# Varying a nanobody against a nucleotidyl transferase domain

The surface this nanobody covers combines a cluster of aspartates, a strand bearing isoleucines, two adjacent tryptophans and several charged helix residues. It belongs to a polymerase nucleotidyl transferase domain-containing protein from Synechococcales. Every structure and outcome here is a model's prediction, not an experimental measurement.

Target sequence: MASVQEIRQRLRGQRIETLRSSIEPLLAGKAGAEVWLFGSLARGDWDARSDVDLLAVAPDQSAADQLAEALLGACLADDVIGISQGSWLERQRGDDPWWRGICRDAIRLQPLQRP

Starting nanobody, numbered sequentially rather than by an antibody scheme: QVQLVESGGGLVQAGGSLRLSCAASSIVSRYRVRAWFRRAPGKEREFVAAISWSGRTTYYADSVKGRFTISRDHAKNTVSLQMNSLRPEDTAVYYCAIGLPFTNPVDEEEYDYWGQGTRVTVSA

Computed backbone of the complex, before any changes:
């Protein structure tokens, strides 16, 4: 008999895999674009009523905002922060407590492509 | 591209009140900080107020504390500045700004989007 915690972990895993599959077409042809999951779903303290929060990363802020709007329009998340690659890198290397928490827990949702 | 449009500026007598509002052209993440800056004639633009993504933390320049109140409404994608007990030195163009979450809201470099500004004139 599966515990409530085991059921939630399975549902979390299924939600994340569904996100990966749904995001892949939106990233096609967008060089330098990335999508990261953060918040409770990324941390594992998520339930079915919790928000789904994403970071949309692109080479510049305008492109990042366009990706964020596409993700929201596709109903893939409750909130999306568009952020340029430069700003994202700066936040990953900075010491702001909020960003440190995001960077610690964030899960990359797109598959890596290797040369 | 996010465009910010300020409204509510105008001419008011000293001691009076005005409410400024700022709307974004598209949905902006609830996590972003909203702020107001102002530029008085012949001066550099200066910080006025900011409100955190959660709405729980507000920041004010010393010159406006107790007189100005910043607030936000995520559902309407707006931020407002209630300005009471206005003084002639509050005369300026007021700019709305939106940035990422951060711990130093007074730095203009933390803000990605800026409005064109709305003029407030406080007469004696």

Swaps fall in the nanobody's binding loops, CDR1, CDR2 and CDR3. Each round starts from the best design so far and is compared with it; only improvements carry forward.

## Round 1: W53I

Given W53I, the model expects greatly diminished binding. The binder's Trp53, in CDR2, only grazes target Trp98, yet the isoleucine variant cannot be placed reliably. So light a contact does not explain the loss; the large ring may support the binder's own loops.

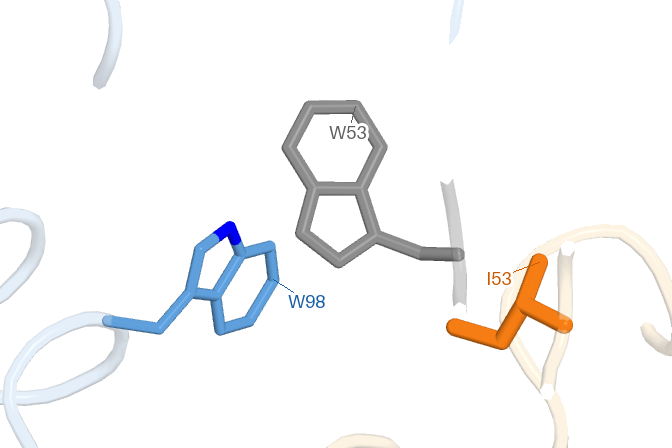
W53I beside target Trp98, with the old side chain gray, the new one orange and target residues blue. The close-ups each come from a single predicted structure, whose polar contacts are dashed; the text counts only contacts that most of the models share.

## Round 2: S29G

S29G is flagged as probably binding far more loosely in the model. In CDR1, Ser29 hydrogen-bonds to target Asp79 and rests against target Ile81. Glycine yields no dependable complex, perhaps because it removes the hydroxyl and makes the loop more flexible.

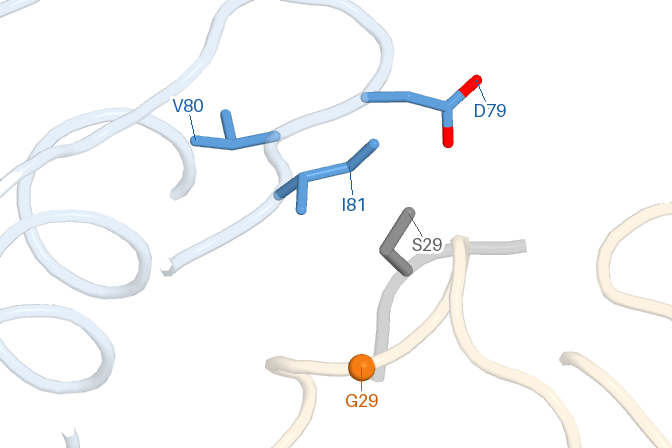
S29G beside target Asp79, Val80 and Ile81.

## Round 3: R30Y/Y113L

What R30Y/Y113L does to predicted binding is weaken it severely. CDR1's Arg30 forms salt bridges with target Asp51, Asp53 and Asp79, while CDR3's Tyr113 hydrogen-bonds to target Gln61 and Asp65. The swaps remove a positive charge and a hydrogen-bonding group, respectively, and the binder's placement becomes uncertain. Either could be responsible.

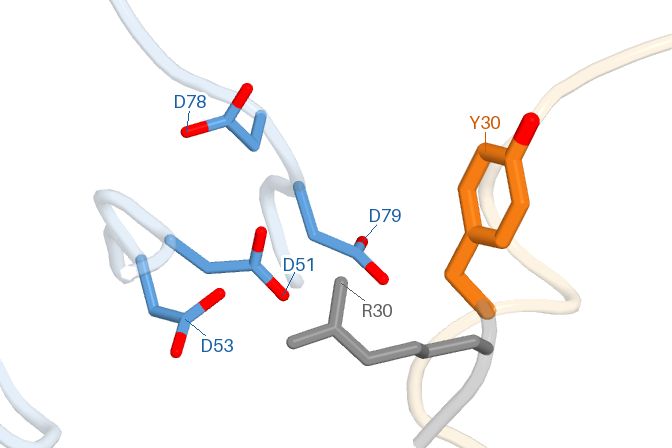
R30Y, laid onto the earlier pose, near target Asp51, Asp53, Asp78 and Asp79.

## Round 4: S29Y

The modelled complex bearing S29Y is likely far looser. Tyrosine keeps a hydroxyl but carries it much farther out than the serine that bonds to target Asp79. No clear binding arrangement emerges, suggesting that the ring does not fit against the target's strand.

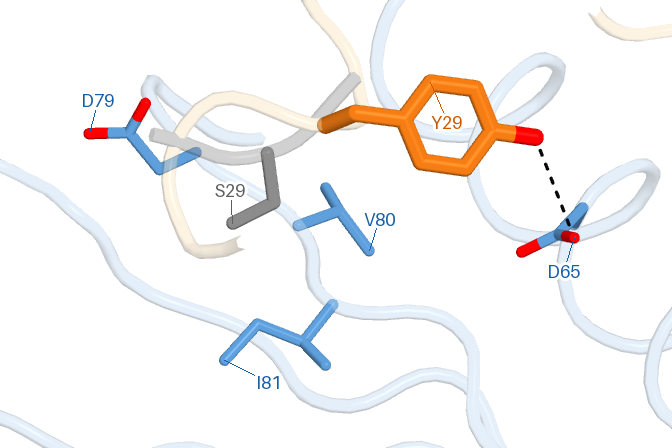
S29Y near target Asp65, Asp79, Val80 and Ile81.

## Round 5: S54A

The S54A variant's predicted grip is tighter than before. CDR2's Ser54 has no consistent partner, whereas alanine settles against target Trp98. A small nonpolar side chain plausibly suits that ring better than a hydroxyl, which is costly to shield from water. S54A is carried forward.

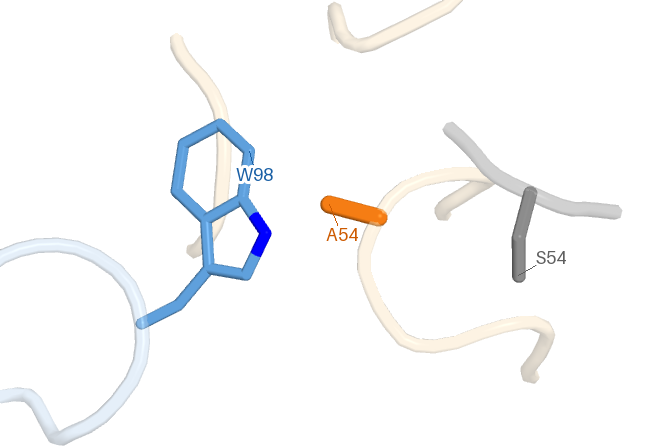
S54A beside target Trp98, with the old binder laid onto the new pose.

## Round 6: R32S

Given R32S, the model expects much poorer binding. CDR1's Arg32 forms a salt bridge with target Asp65 here, and bonds to the backbone of target Gly82 in the starting design. Serine makes no lasting contact, probably being too short to reach either.

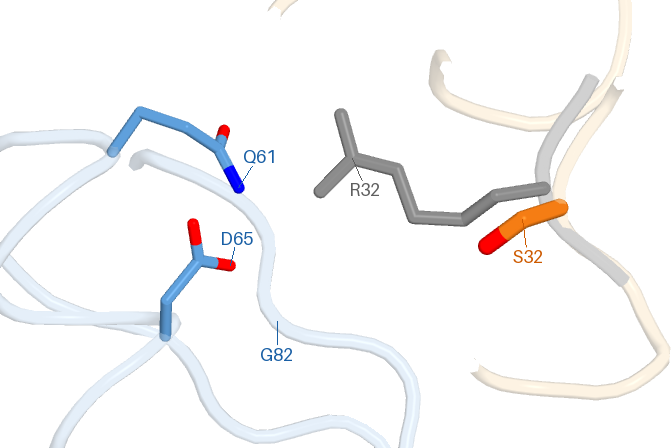
R32S near target Gln61, Asp65 and Gly82.

## Round 7: S29F

For S29F, the model flags a probably much looser complex and finds no trustworthy placement. Phenylalanine cannot replace serine's hydrogen bond to target Asp79. Together with glycine and tyrosine, it suggests that this position needs both small size and a hydroxyl.

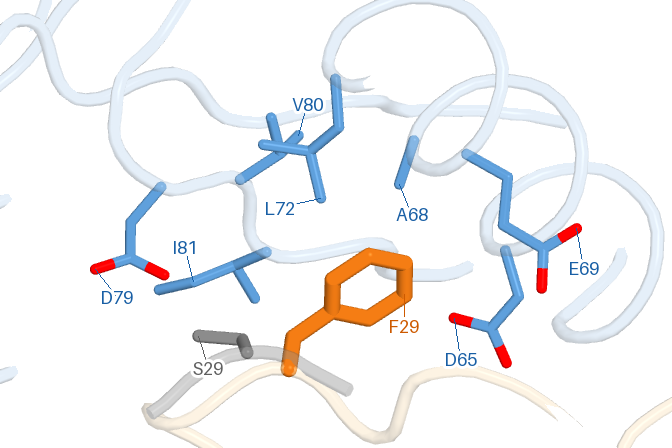
S29F among target residues including Asp65, Glu69, Leu72, Asp79 and Ile81.

## Round 8: S29F/R30K

What S29F/R30K does to computed binding is weaken it sharply, leaving the complex unresolved. Lysine keeps the charge of binder Arg30 but lacks its forked tip, which suits a cluster of target aspartates. Since S29F is already damaging alone, lysine's own effect is unknown.

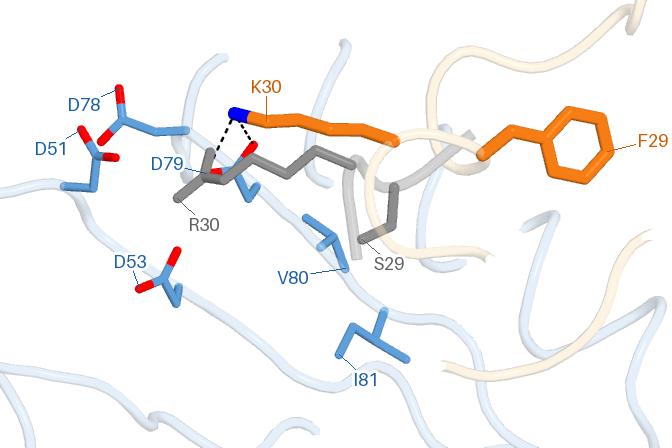
S29F/R30K near target Asp51, Asp53, Asp79 and Ile81.

## Round 9: P101V

With P101V, the predicted complex is likely far looser. CDR3's Pro101 nestles against target Ile81, Trp98 and Trp99, with a backbone hydrogen bond to the last. Valine is also nonpolar but gives no convincing fit, so proline's ring shape and backbone restraint probably matter.

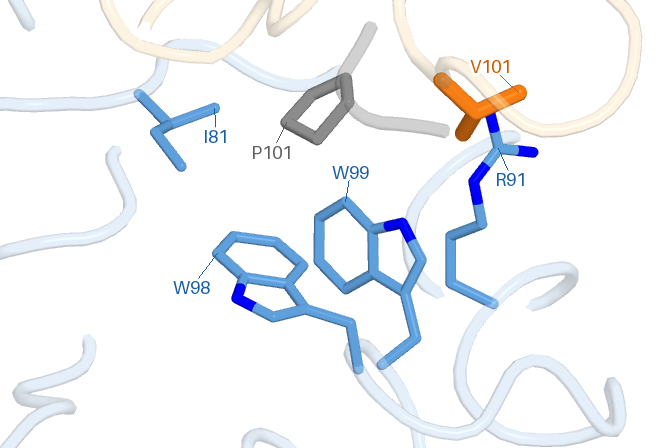
P101V, laid onto the earlier pose, near target Ile81, Arg91, Trp98 and Trp99.

## Round 10: F102Y/D112E

The F102Y/D112E variant's modelled grip is much looser than before. In CDR3, Phe102 lies against target Asp96 and Trp98; tyrosine keeps the former but trades the latter for target Arg91 and Trp99. Binder position 112 touches target Gln61 with either acid. The shifted ring may be costly, but the two effects cannot be separated.

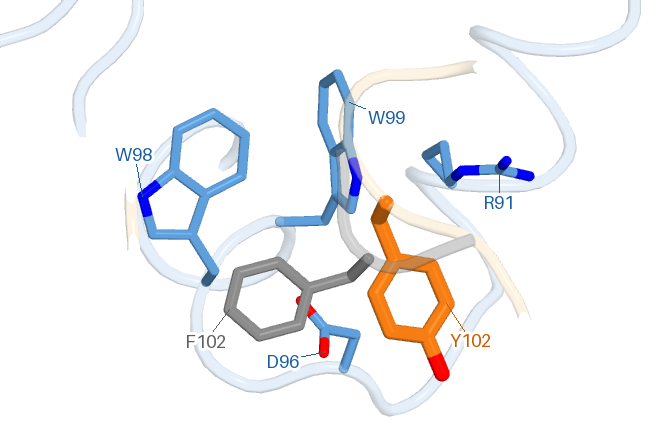
F102Y near target Arg91, Asp96, Trp98 and Trp99.

## Round 11: L100T

Given L100T, expected binding is greatly diminished. CDR3's Leu100 makes a hydrophobic contact with target Ile83. Threonine, shorter and more polar, presumably covers that residue poorly, though the variant's structure is too uncertain to show this.

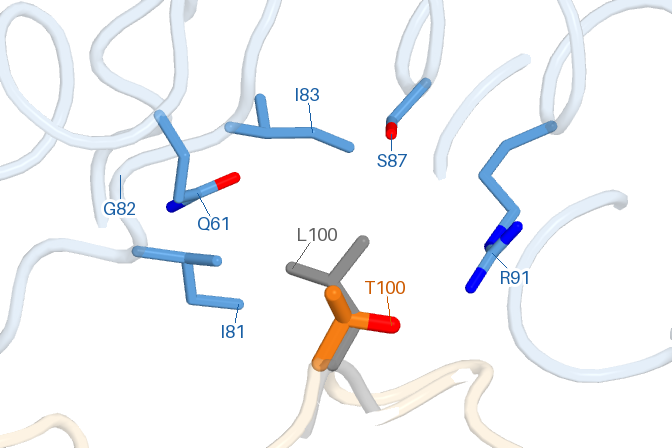
L100T, laid onto the earlier pose, near target Ile81, Ile83, Ser87 and Arg91.

## Round 12: S26K

S26K is flagged as probably binding more tightly in the model. CDR1's Ser26 hydrogen-bonds to target Glu69, on a helix; lysine lies along that glutamate and forms a salt bridge. Pairing opposite charges plausibly explains the gain. Elsewhere, binder Tyr113 gains a hydrogen bond to target Gln61, while binder Arg32 loses its bridge to target Asp65. S26K is kept alongside S54A.

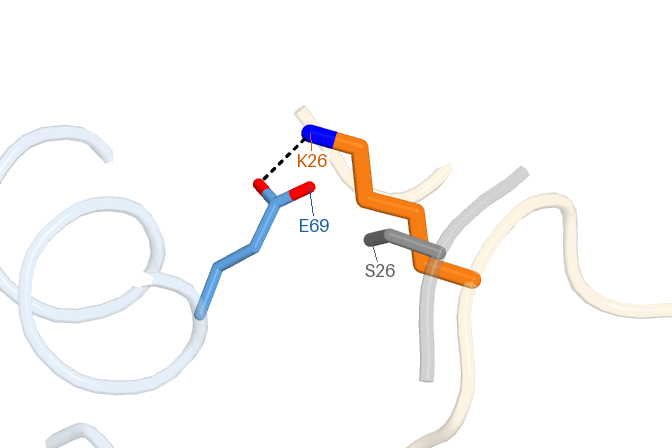
S26K beside target Glu69.

## Round 13: P101F/F102K

What P101F/F102K does to predicted binding is weaken it drastically, with no reliable placement. Binder Pro101 fits against target Trp98 and Trp99, while binder Phe102 now only brushes target Asp96. Losing proline is a plausible cause, given P101V, but lysine may contribute.

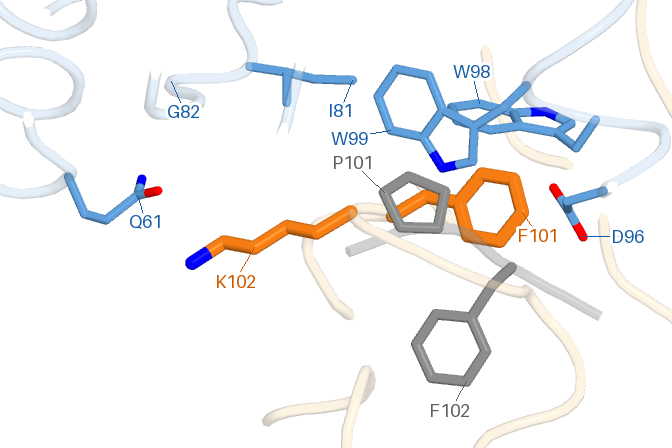
P101F/F102K near target Ile81, Asp96, Trp98 and Trp99.

## Round 14: L100V

The computed complex bearing L100V is likely looser. Binder Leu100 contacts target Ile83 and Trp99, whereas valine merely skims target Arg91. Valine is hydrophobic but one carbon shorter, suggesting that reach matters here.

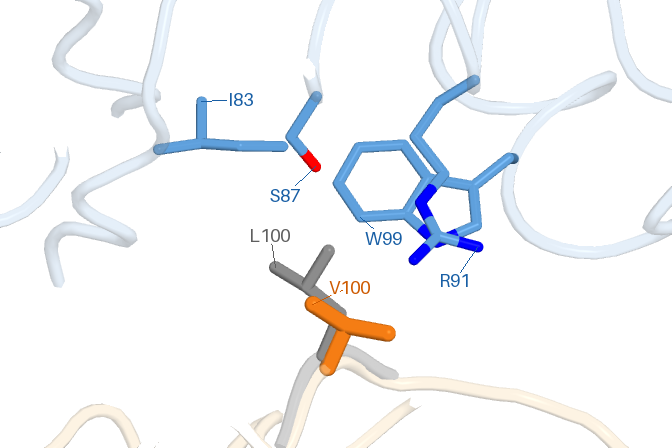
L100V near target Ile83, Ser87, Arg91 and Trp99.

## Round 15: F102N

The F102N variant's predicted grip is far looser than before. Binder Phe102 has only a glancing contact with target Asp96, yet with the smaller, polar asparagine the model cannot settle on a complex. The contacts do not explain this result.

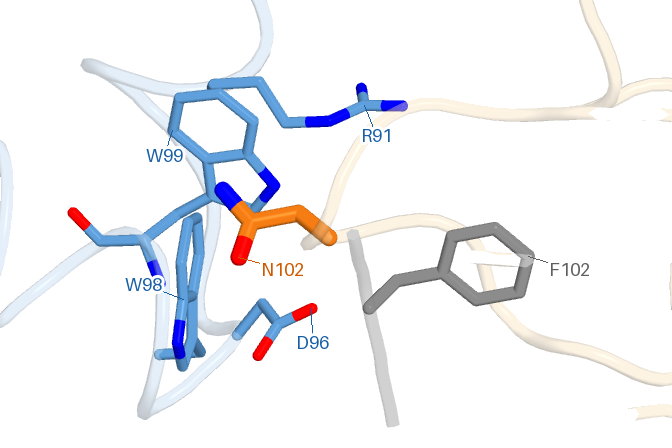
F102N, laid onto the earlier pose, near target Arg91, Asp96, Trp98 and Trp99.

## Round 16: F102N/T103S

Given F102N/T103S, the model expects improved binding. In CDR3, Asn102 only grazes target Asp96, as phenylalanine does. Ser103 keeps threonine's backbone hydrogen bond to that aspartate and adds another, although binder Tyr113 loses its bond to target Gln61.

Only T103S separates this variant from the previous one, so serine helps when Asn102 is present, perhaps because its unbranched side chain turns more freely toward the acid. Its effect alone is untested. Both swaps are carried forward.

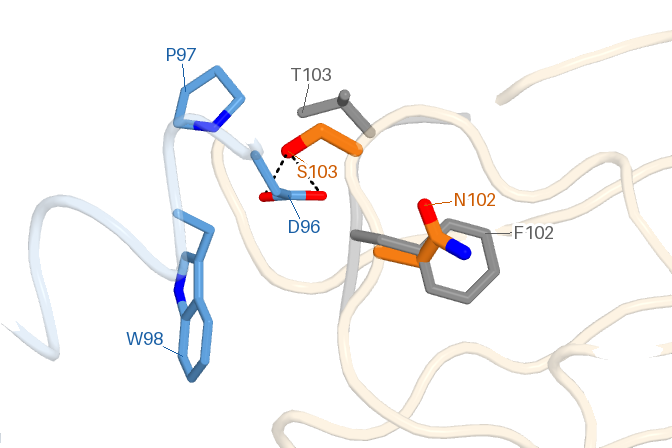
F102N/T103S near target Asp96, Pro97 and Trp98.

## Round 17: L100V/S103G

For L100V/S103G, the model flags probably looser binding. Binder position 100 leaves target Ile83 for target Arg91, and glycine loses both of serine's bonds to target Asp96. Binder Asn102 gains a bond to that aspartate and a contact with target Trp98, apparently too little to compensate. Either swap could contribute.

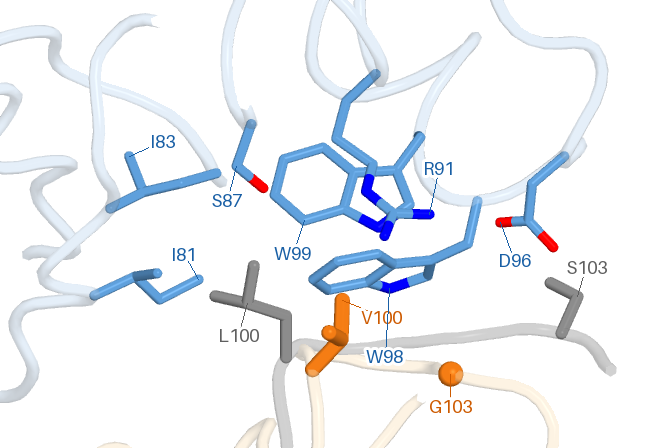
L100V/S103G near target Ile83, Arg91, Asp96 and Trp98.

## Round 18: L100V/P101D

What L100V/P101D does to modelled binding is weaken it greatly. Valine still reaches target Ile83 this time. Aspartate loses proline's packing and backbone bond, only skimming target Arg91 and Trp99, and binder Ser103 loses a bond to target Asp96. A charge probably suits this nonpolar patch poorly, though valine may share the blame.

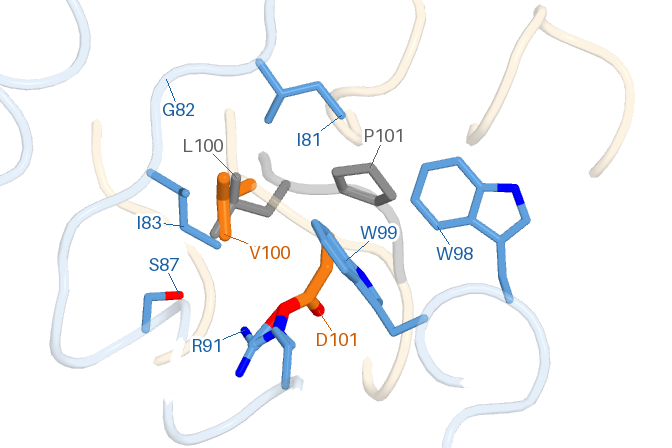
L100V/P101D near target Ile81, Ile83, Arg91, Trp98 and Trp99.

## Round 19: P101L

With P101L, the predicted complex is likely much looser. Leucine keeps the contact with target Trp98 and the backbone bond to target Trp99, but loses the packing against target Ile81 and Trp99. Binder Arg32 regains its bridge to target Asp65, while binder Ser103 loses a bond to target Asp96. Again, hydrophobicity seems no substitute for proline's shape.

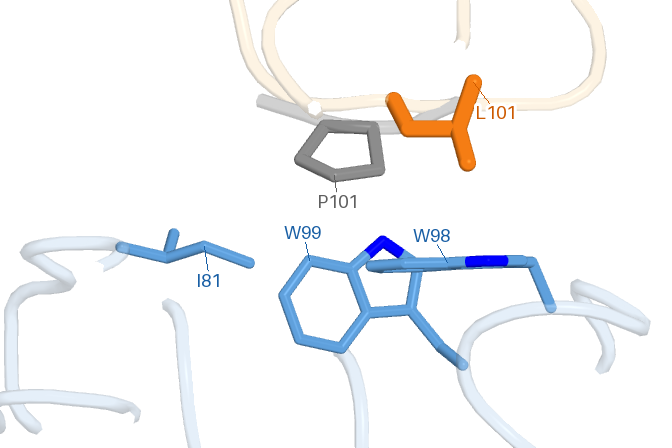
P101L beside target Ile81, Trp98 and Trp99.

## The final design

The best design overall comes from round 16 and carries S26K/S54A/F102N/T103S. It is predicted to bind far better than the starting nanobody, and its interface is modelled with confidence.

Final sequence: QVQLVESGGGLVQAGGSLRLSCAASKIVSRYRVRAWFRRAPGKEREFVAAISWAGRTTYYADSVKGRFTISRDHAKNTVSLQMNSLRPEDTAVYYCAIGLPNSNPVDEEEYDYWGQGTRVTVSA

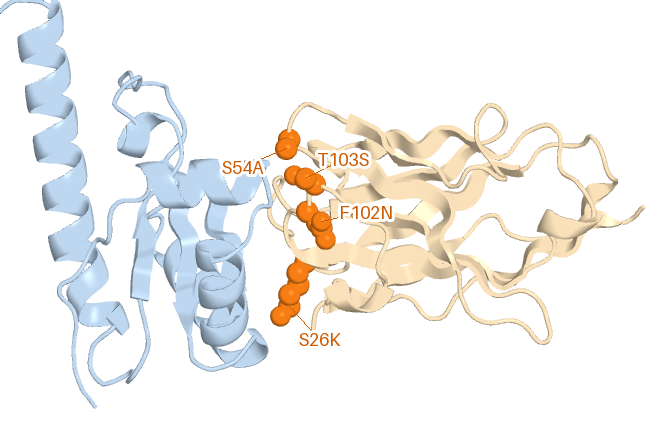
The whole final complex, with the target pale blue, the binder pale orange and side chains that differ from the start as orange spheres.

## What this target wants from a binder

In CDR1, the predictions favor positive and polar side chains facing the target's acids: Arg30 at target Asp51, Asp53 and Asp79, Lys26 at target Glu69, and a small Ser29 at target Asp79. Binder Arg32 supplies the length to reach the backbone of target Gly82.

On the nonpolar patch, they favor closely matched shapes: binder Ala54 on target Trp98, binder Leu100 on target Ile83, and binder Pro101 against target Ile81, Trp98 and Trp99. Nearby, binder Ser103, paired with Asn102, bonds to target Asp96. Binder Tyr31, packed among target Phe38, Ile81 and Trp98, and binder Glu110, bridging to target Arg91, also form the interface, but neither is varied.

The predictions argue against glycine or aromatic rings at binder position 29, shortening positions 32 or 100, replacing Pro101, and introducing Asn102 without Ser103. They also favor keeping the binder's Trp53, a reminder that a residue with little target contact is not necessarily free to change.